The starting design is an 85-residue minibinder that lays two helices against a putative nucleotidyltransferase from Gammaproteobacteria.

Target sequence: MESPARNEIHNESALLEALAELAAENADIAVLWLYGSRATGHATAISDIDLAIAFERHDESAWEHRLRPETLALEWAQSLELPSSQLSIVDINTAPIHLALNIIKADRVLYVRDPSRLAREENRISSIWEIDHLHHQRQAE

Starting sequence: SLEERIEKAFRDFRRELAEIFMEFFEEVRKLFRKVAEEGSESSEESIKSLIEKIIIYLILLVRLIKRRPRQFVEEIEEIIEEEEQ

Modelled complex:
Amino acid sequence: MESPARNEIHNESALLEALAELAAENADIAVLWLYGSRATGHATAISDIDLAIAFERHDESAWEHRLRPETLALEWAQSLELPSSQLSIVDINTAPIHLALNIIKADRVLYVRDPSRLAREENRISSIWEIDHLHHQRQAE
Amino acid sequence: SLEERIEKAFRDFRRELAEIFMEFFEEVRKLFRKVAEEGSESSEESIKSLIEKIIIYLILLVRLIKRRPRQFVEEIEEIIEEEEQ
């Protein structure tokens, strides 16, 4: 059997496994998605690592909501010995809707604590897209 | 229409940026108020803790300001591609 020979492929699998392990250790993470170039197979070793998270907790302030994904990205970059600028985390519930649509369409789920939460987010995001898509189709007919 | 979707996206992005800055300054103001309410009994440790929190907030603010415009441009590109279908 031919082994994966490239460092990029070998490092990529180890990276994704480490990310899933980090998510599993954090009770506030219900779902972890990979998106962007790494999700579509167009990445290099220096490509950004684009992640989305469905968080369990609701923070009390808008600033705390904004802090949570950025704080986590800094912590994970440190744990993985990566440049902090390479790792990006977005909260799936506050992401721009077009980004959220792209994330669920890529369907690259790295970790799931709560499958019912994953289904709820997919349904919410898909419903918004289906309404818009159905509207455009009817206008074209 | 494409124009309406793009215009809305720009308005939402500008509002979001303004909210980020307002939220940041409000949180910094709260930190200063807490130390000021301690009055002349403020300790070196209270002031050090305040400075550390402000530095962390600044680091996170810079991350947000660098990433949100990139995400916004990607959103605009997706809107354009979707409408050209």

From binder helix 1, E16, E19 and E23 form salt bridges with target R66, while F24 and E27 lie against target W63. From helix 2, Y57, L60 and L64 cover the target surface running from W63 to L74, R63 pairs with target E70, and the far end of the helix reaches target H98. All structures and binding outcomes here come from computational prediction; none is measured in an experiment. Substitutions always refer to binder residues.

The first mutant, R70->Q, replaces a helix 2 arginine that forms salt bridges with target loop residues D48 and D50. It ranks about level with the starting design, which remains the current lead. The glutamine finds no lasting partner, suggesting that these ion pairs add little overall.

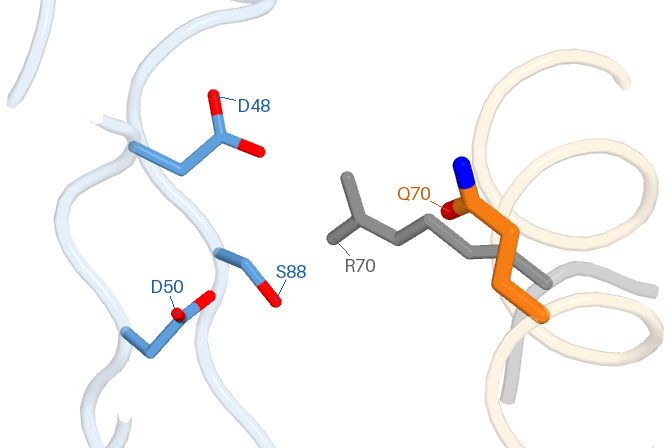
R70->Q near target D48, D50 and S88, with the old side chain in gray, the new one in orange and target residues in blue. Throughout, dashed lines are the polar contacts of just the one model drawn; the discussion ignores those that don't recur across predictions.

L64->H and R68->Y alter a leucine resting on target R66 and E70 and an arginine resting on target P96. The pair is computed to be neutral and is not kept. Histidine retains the leucine's partners and adds target L67, while tyrosine only grazes target R66. Contacts gained and lost across the interface may cancel.

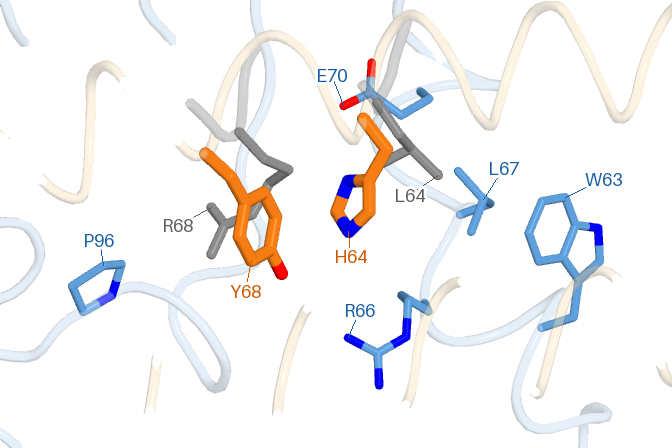
L64->H and R68->Y with target W63, R66, L67, E70 and P96.

E16->V removes a salt bridge to target R66. Alongside it, R63->M replaces an arginine that pairs with target E70, lies against L74 and hydrogen-bonds to the backbone of S84 and L87. This mutant is predicted to diminish binding. Valine hardly reaches target R66, and methionine keeps only the L74 contact. Neither side chain can supply the lost polar interactions, so either could be responsible.

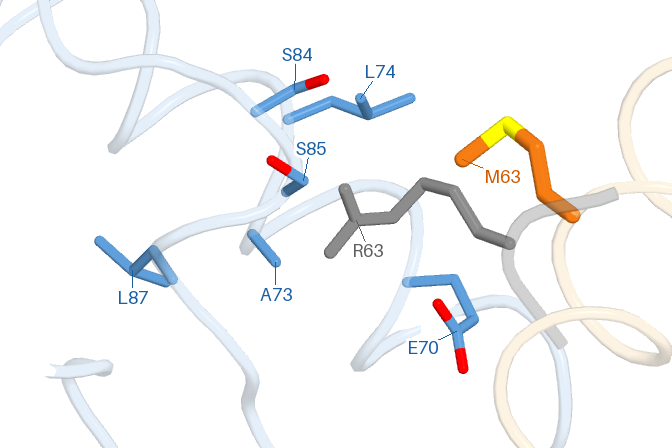
R63->M among target E70, L74, S84 and L87.

E83->N changes a glutamate near the end of helix 2 that just brushes target H136. Predicted binding is essentially unchanged, and the current lead stays. Asparagine makes no persistent contact, consistent with a peripheral position.

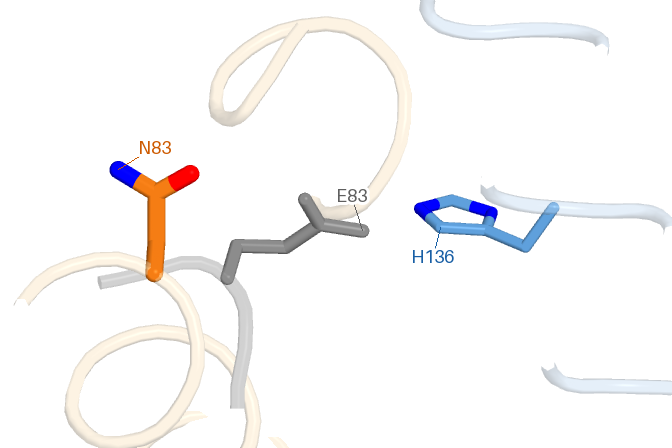
E83->N beside target H136.

Y57->G acts on the tyrosine covering target W63 and L67, and R63->F on the arginine linking target E70 to the backbone of S84 and L87. Together they rank worse. Glycine scarcely meets target W63, and phenylalanine retains only target L74. The cost plausibly comes from lost aromatic packing, lost polar bonds or both.

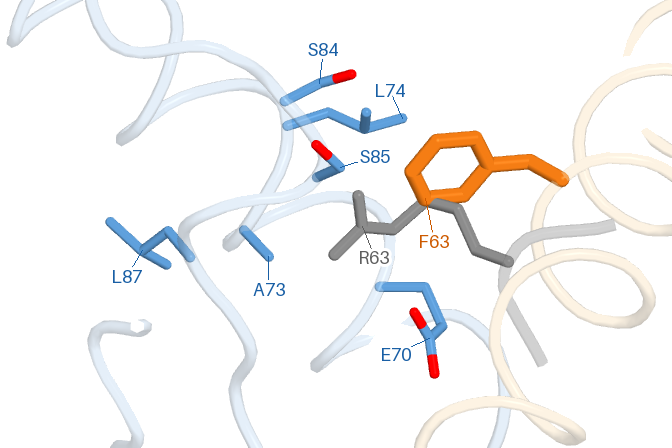
R63->F with target E70, L74, S84 and L87.

R67->K exchanges one positive side chain for another on helix 2, where the arginine only skims target E70 and S88. The substitution is computed to be favorable, and this mutant becomes the current lead. Lysine forms a salt bridge with target E70 and a hydrogen bond to the backbone of strand residue I89. Because the charge is the same, the likely advantage is geometric: a compact amino group may fit between the target's helix and strand better than a broad guanidinium group.

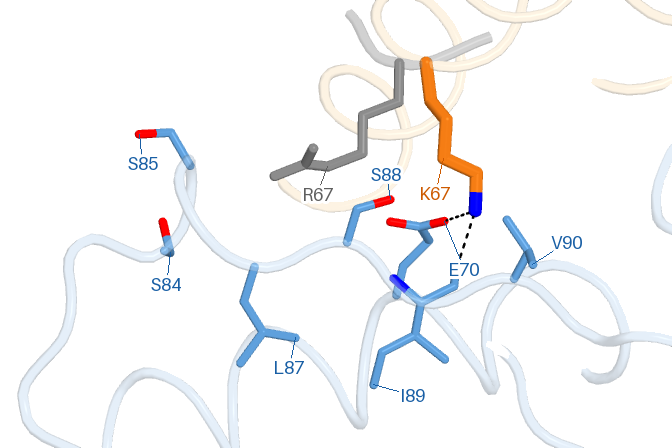
R67->K near target E70, S88 and I89.

E4->Q and E75->D change a glutamate in slight contact with target Q139 and another lying against target H98. The combination is expected to hurt and is dropped. Neither new residue holds a contact with the target. Aspartate may be too short to reach H98, although its effect cannot be separated from the loss of charge at binder position 4.

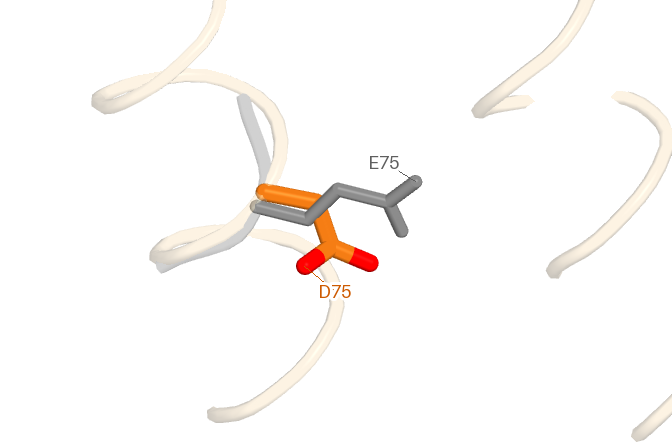
E75->D with the old binder laid onto the new pose and no target residue close enough to draw.

E23->Q neutralizes a glutamate that touches target A62 and W63 and pairs with R66, while Q71->F replaces a glutamine at the fringe of target V90 and L99. The mutant is expected to enhance affinity, and both substitutions join K67 in the current lead. Binder Q23 stays on target W63 and hydrogen-bonds to R66, and F71 settles against target V90, P96 and L99. Covering this nonpolar patch with an aromatic ring is a plausible source of the gain, but neither substitution is tested alone.

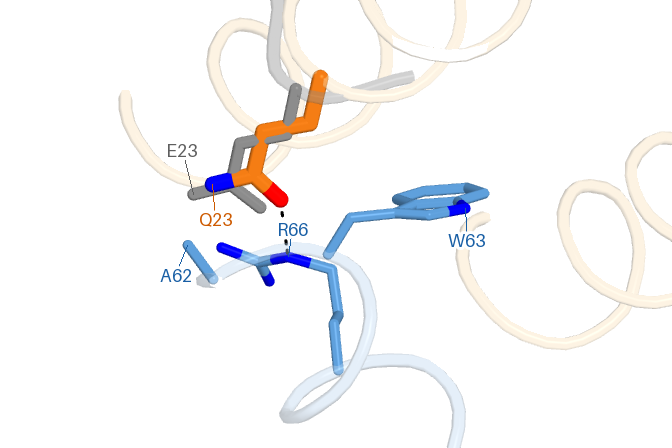
E23->Q beside target A62, W63 and R66.

R63->E reverses the charge of the arginine paired with target E70, and L64->K puts a charge in place of the leucine against target W63, R66 and E70. The mutant ranks far worse, and no reliable binding mode emerges. An acid facing target E70 and a base facing target R66 could both be repelled, though there are no dependable contacts to confirm this.

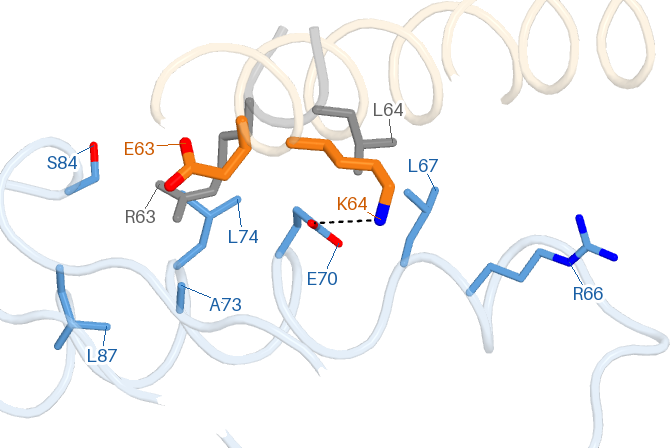
R63->E and L64->K with target R66, L67, E70 and L74.

R63->W places a large ring at the same site between target E70, L74, S84 and L87, while E82->T changes a residue now only lightly touching target H98. The pair is computed to be strongly unfavorable. The binder's placement becomes uncertain, perhaps because tryptophan cannot reproduce arginine's charge and hydrogen bonding.

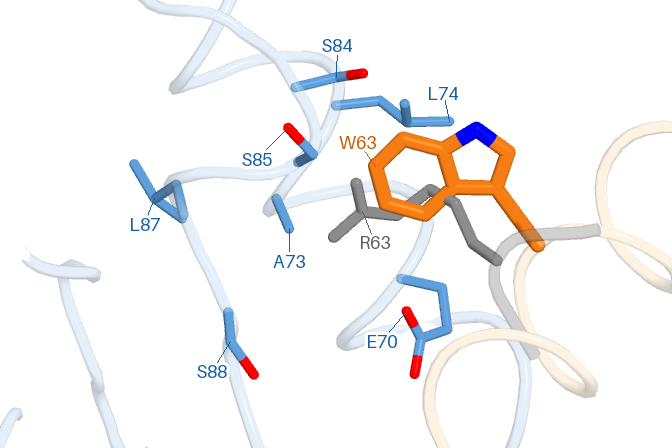
R63->W among target E70, L74, S84 and L87.

R63->K keeps a positive charge opposite target E70, and E82->P replaces the glutamate bordering target H98. This mutant is predicted to diminish binding sharply, leaving no well-defined complex. Lysine may be unable to span target E70 and the nearby backbone as arginine does, but proline could also disturb the end of helix 2.

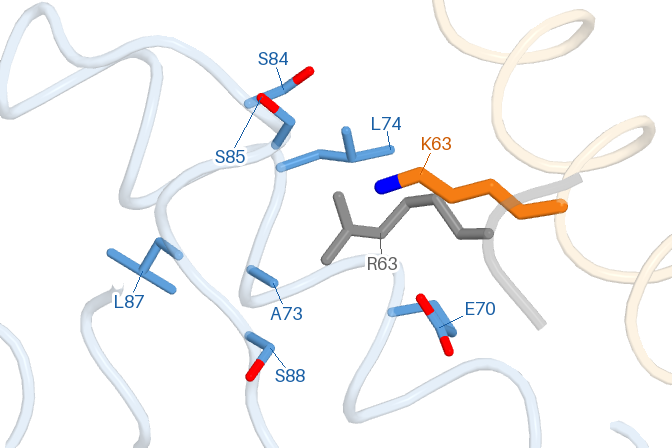
R63->K near target E70, L74, S84 and L87.

On helix 1, R5->E replaces an arginine that in the current lead rests on target H136 and hydrogen-bonds to it, and F24->Y adds a hydroxyl to a ring against target W63. The two are expected to reduce affinity greatly. The binder cannot be placed with confidence, so contacts offer no explanation; the charge reversal and a poorly accommodated hydroxyl are both candidates.

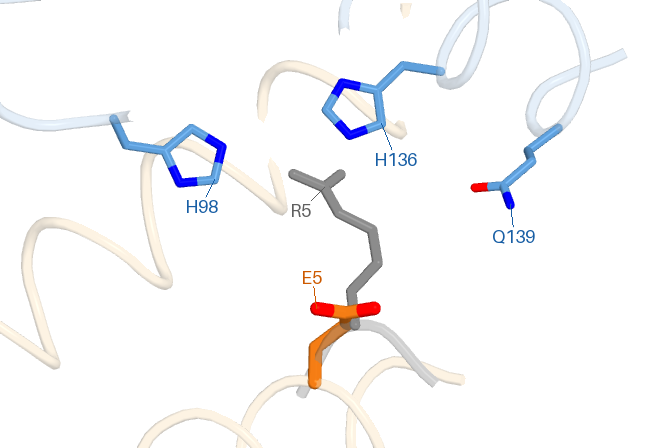
R5->E with target H98, H136 and Q139, the mutant laid onto the earlier design's pose.

R68->Q and R70->K replace an arginine that grazes target P96 and another that forms salt bridges with target D48 and D50. This mutant ranks better and becomes the current lead. Glutamine has no stable partner, lysine only brushes target D48, and binder E78 gains contact with target H98. The local contacts do not explain the improvement, although it agrees with R70->Q in suggesting that those salt bridges are dispensable.

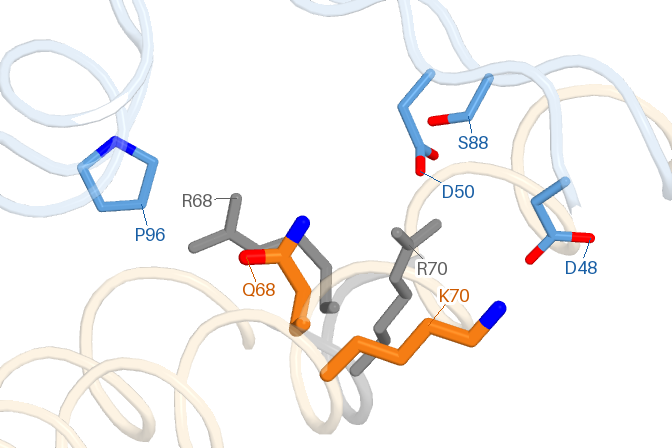
R68->Q and R70->K near target D48, D50, S88 and P96.

M22->R and I56->R put arginines at positions with no sustained target contact. They are expected neither to help nor to hurt, and are not carried forward. Binder R22 stays off the target, and R56 only skims target T71, L74 and E75. Elsewhere, binder K70 gains a salt bridge to target D48 as binder E19 loses its own to target R66, among shifts that may offset each other.

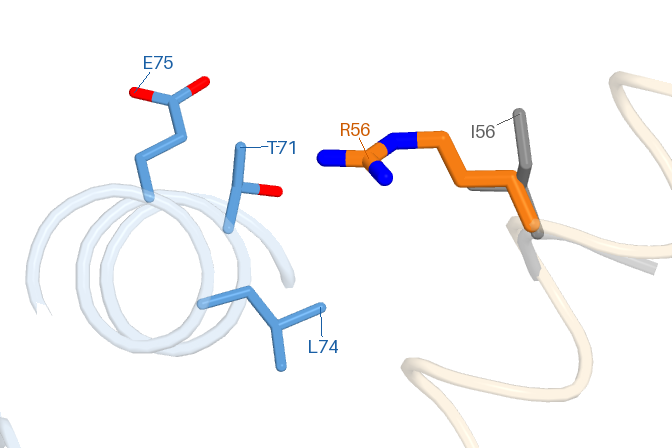
I56->R beside target T71, L74 and E75.

E16->S and R63->E alter the binder's salt-bridge partners for target R66 and E70, respectively. The result is computed to be highly unfavorable. Serine loses touch with the target, while the new glutamate sits close to target E70 and lacks the backbone hydrogen bonds. Repulsion between the acids probably compounds the loss of the salt bridges.

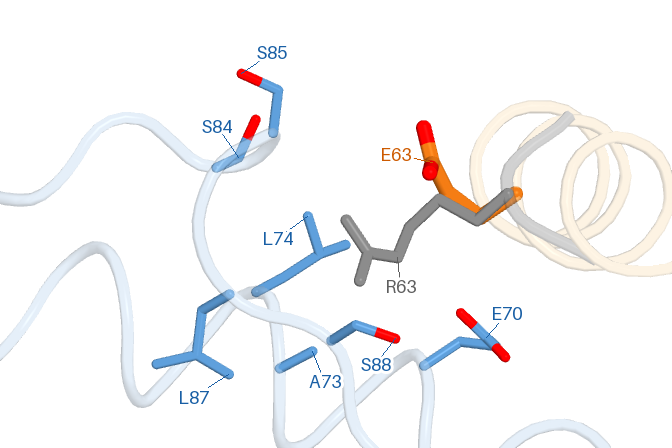
R63->E with target E70, L74, S84 and L87.

E27->D shortens a helix 1 side chain that lies against target W63. Alone, it ranks far worse and leaves the binder without a trustworthy docked position. Since charge is preserved, the likely causes are lost reach toward the tryptophan ring or aspartate's weaker preference for helices.

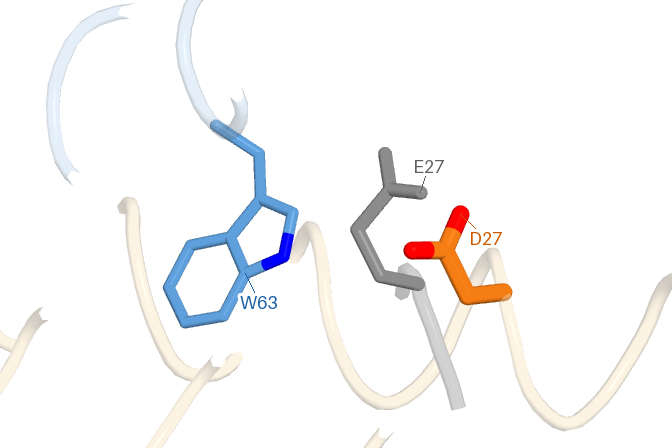
E27->D beside target W63, the mutant laid onto the earlier design's pose.

S1->G changes the binder's N-terminal residue, which has no regular target contact, and E78->R reverses the charge of a residue against target H98. Predicted affinity is about the same, so the current lead stands. Glycine remains free and arginine still rests on H98, suggesting that this contact is insensitive to the sign of the charge.

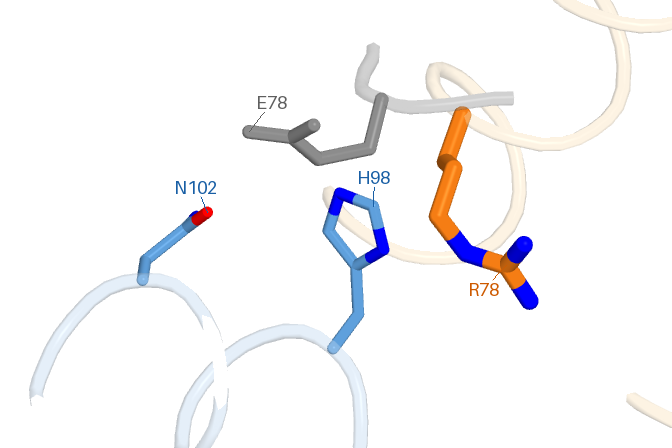
E78->R near target H98 and N102.

The best design overall carries E23->Q, R67->K, R68->Q, R70->K and Q71->F. It ranks far better than the starting design, and its interface is predicted with confidence.

Final sequence: SLEERIEKAFRDFRRELAEIFMQFFEEVRKLFRKVAEEGSESSEESIKSLIEKIIIYLILLVRLIKKQPKFFVEEIEEIIEEEEQ

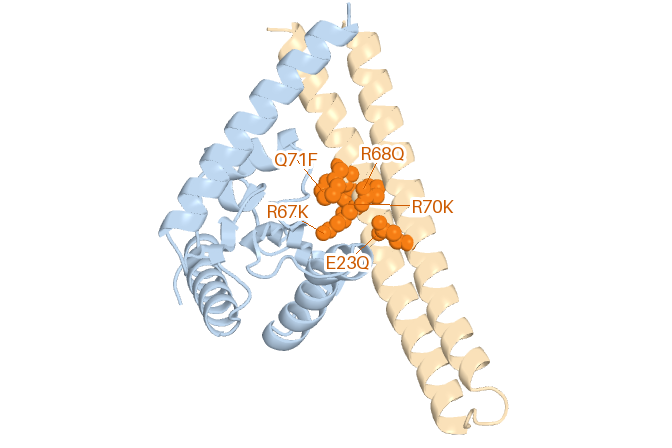
The whole final complex, with the target in pale blue, the binder in pale orange and side chains that differ from the start as orange spheres.

The predictions favor a binder that meets target E70 with positive side chains able to hydrogen-bond to the neighboring backbone as well: arginine at position 63, reaching target S84 and L87, and lysine at 67, reaching target I89. Binder I20, F24, Y57, L60 and L64 supply packing along the target surface from W63 to L74, and position 27 favors glutamate over aspartate against W63. Target R66 is met by acidic E16 and E19 and by Q23, which is favored in combination with a phenylalanine at 71 covering target V90, P96 and L99.

Binder positions 68, 70, 78 and 83 appear more tolerant, and salt bridges to target D48 and D50 seem optional. The predictions disfavor shortening E27, along with the pairs E4->Q with E75->D and R5->E with F24->Y. Most consistently, they argue against replacing R63: although it is never changed alone, every mutant lacking it ranks worse or far worse, whether the replacement is nonpolar, aromatic, acidic or lysine.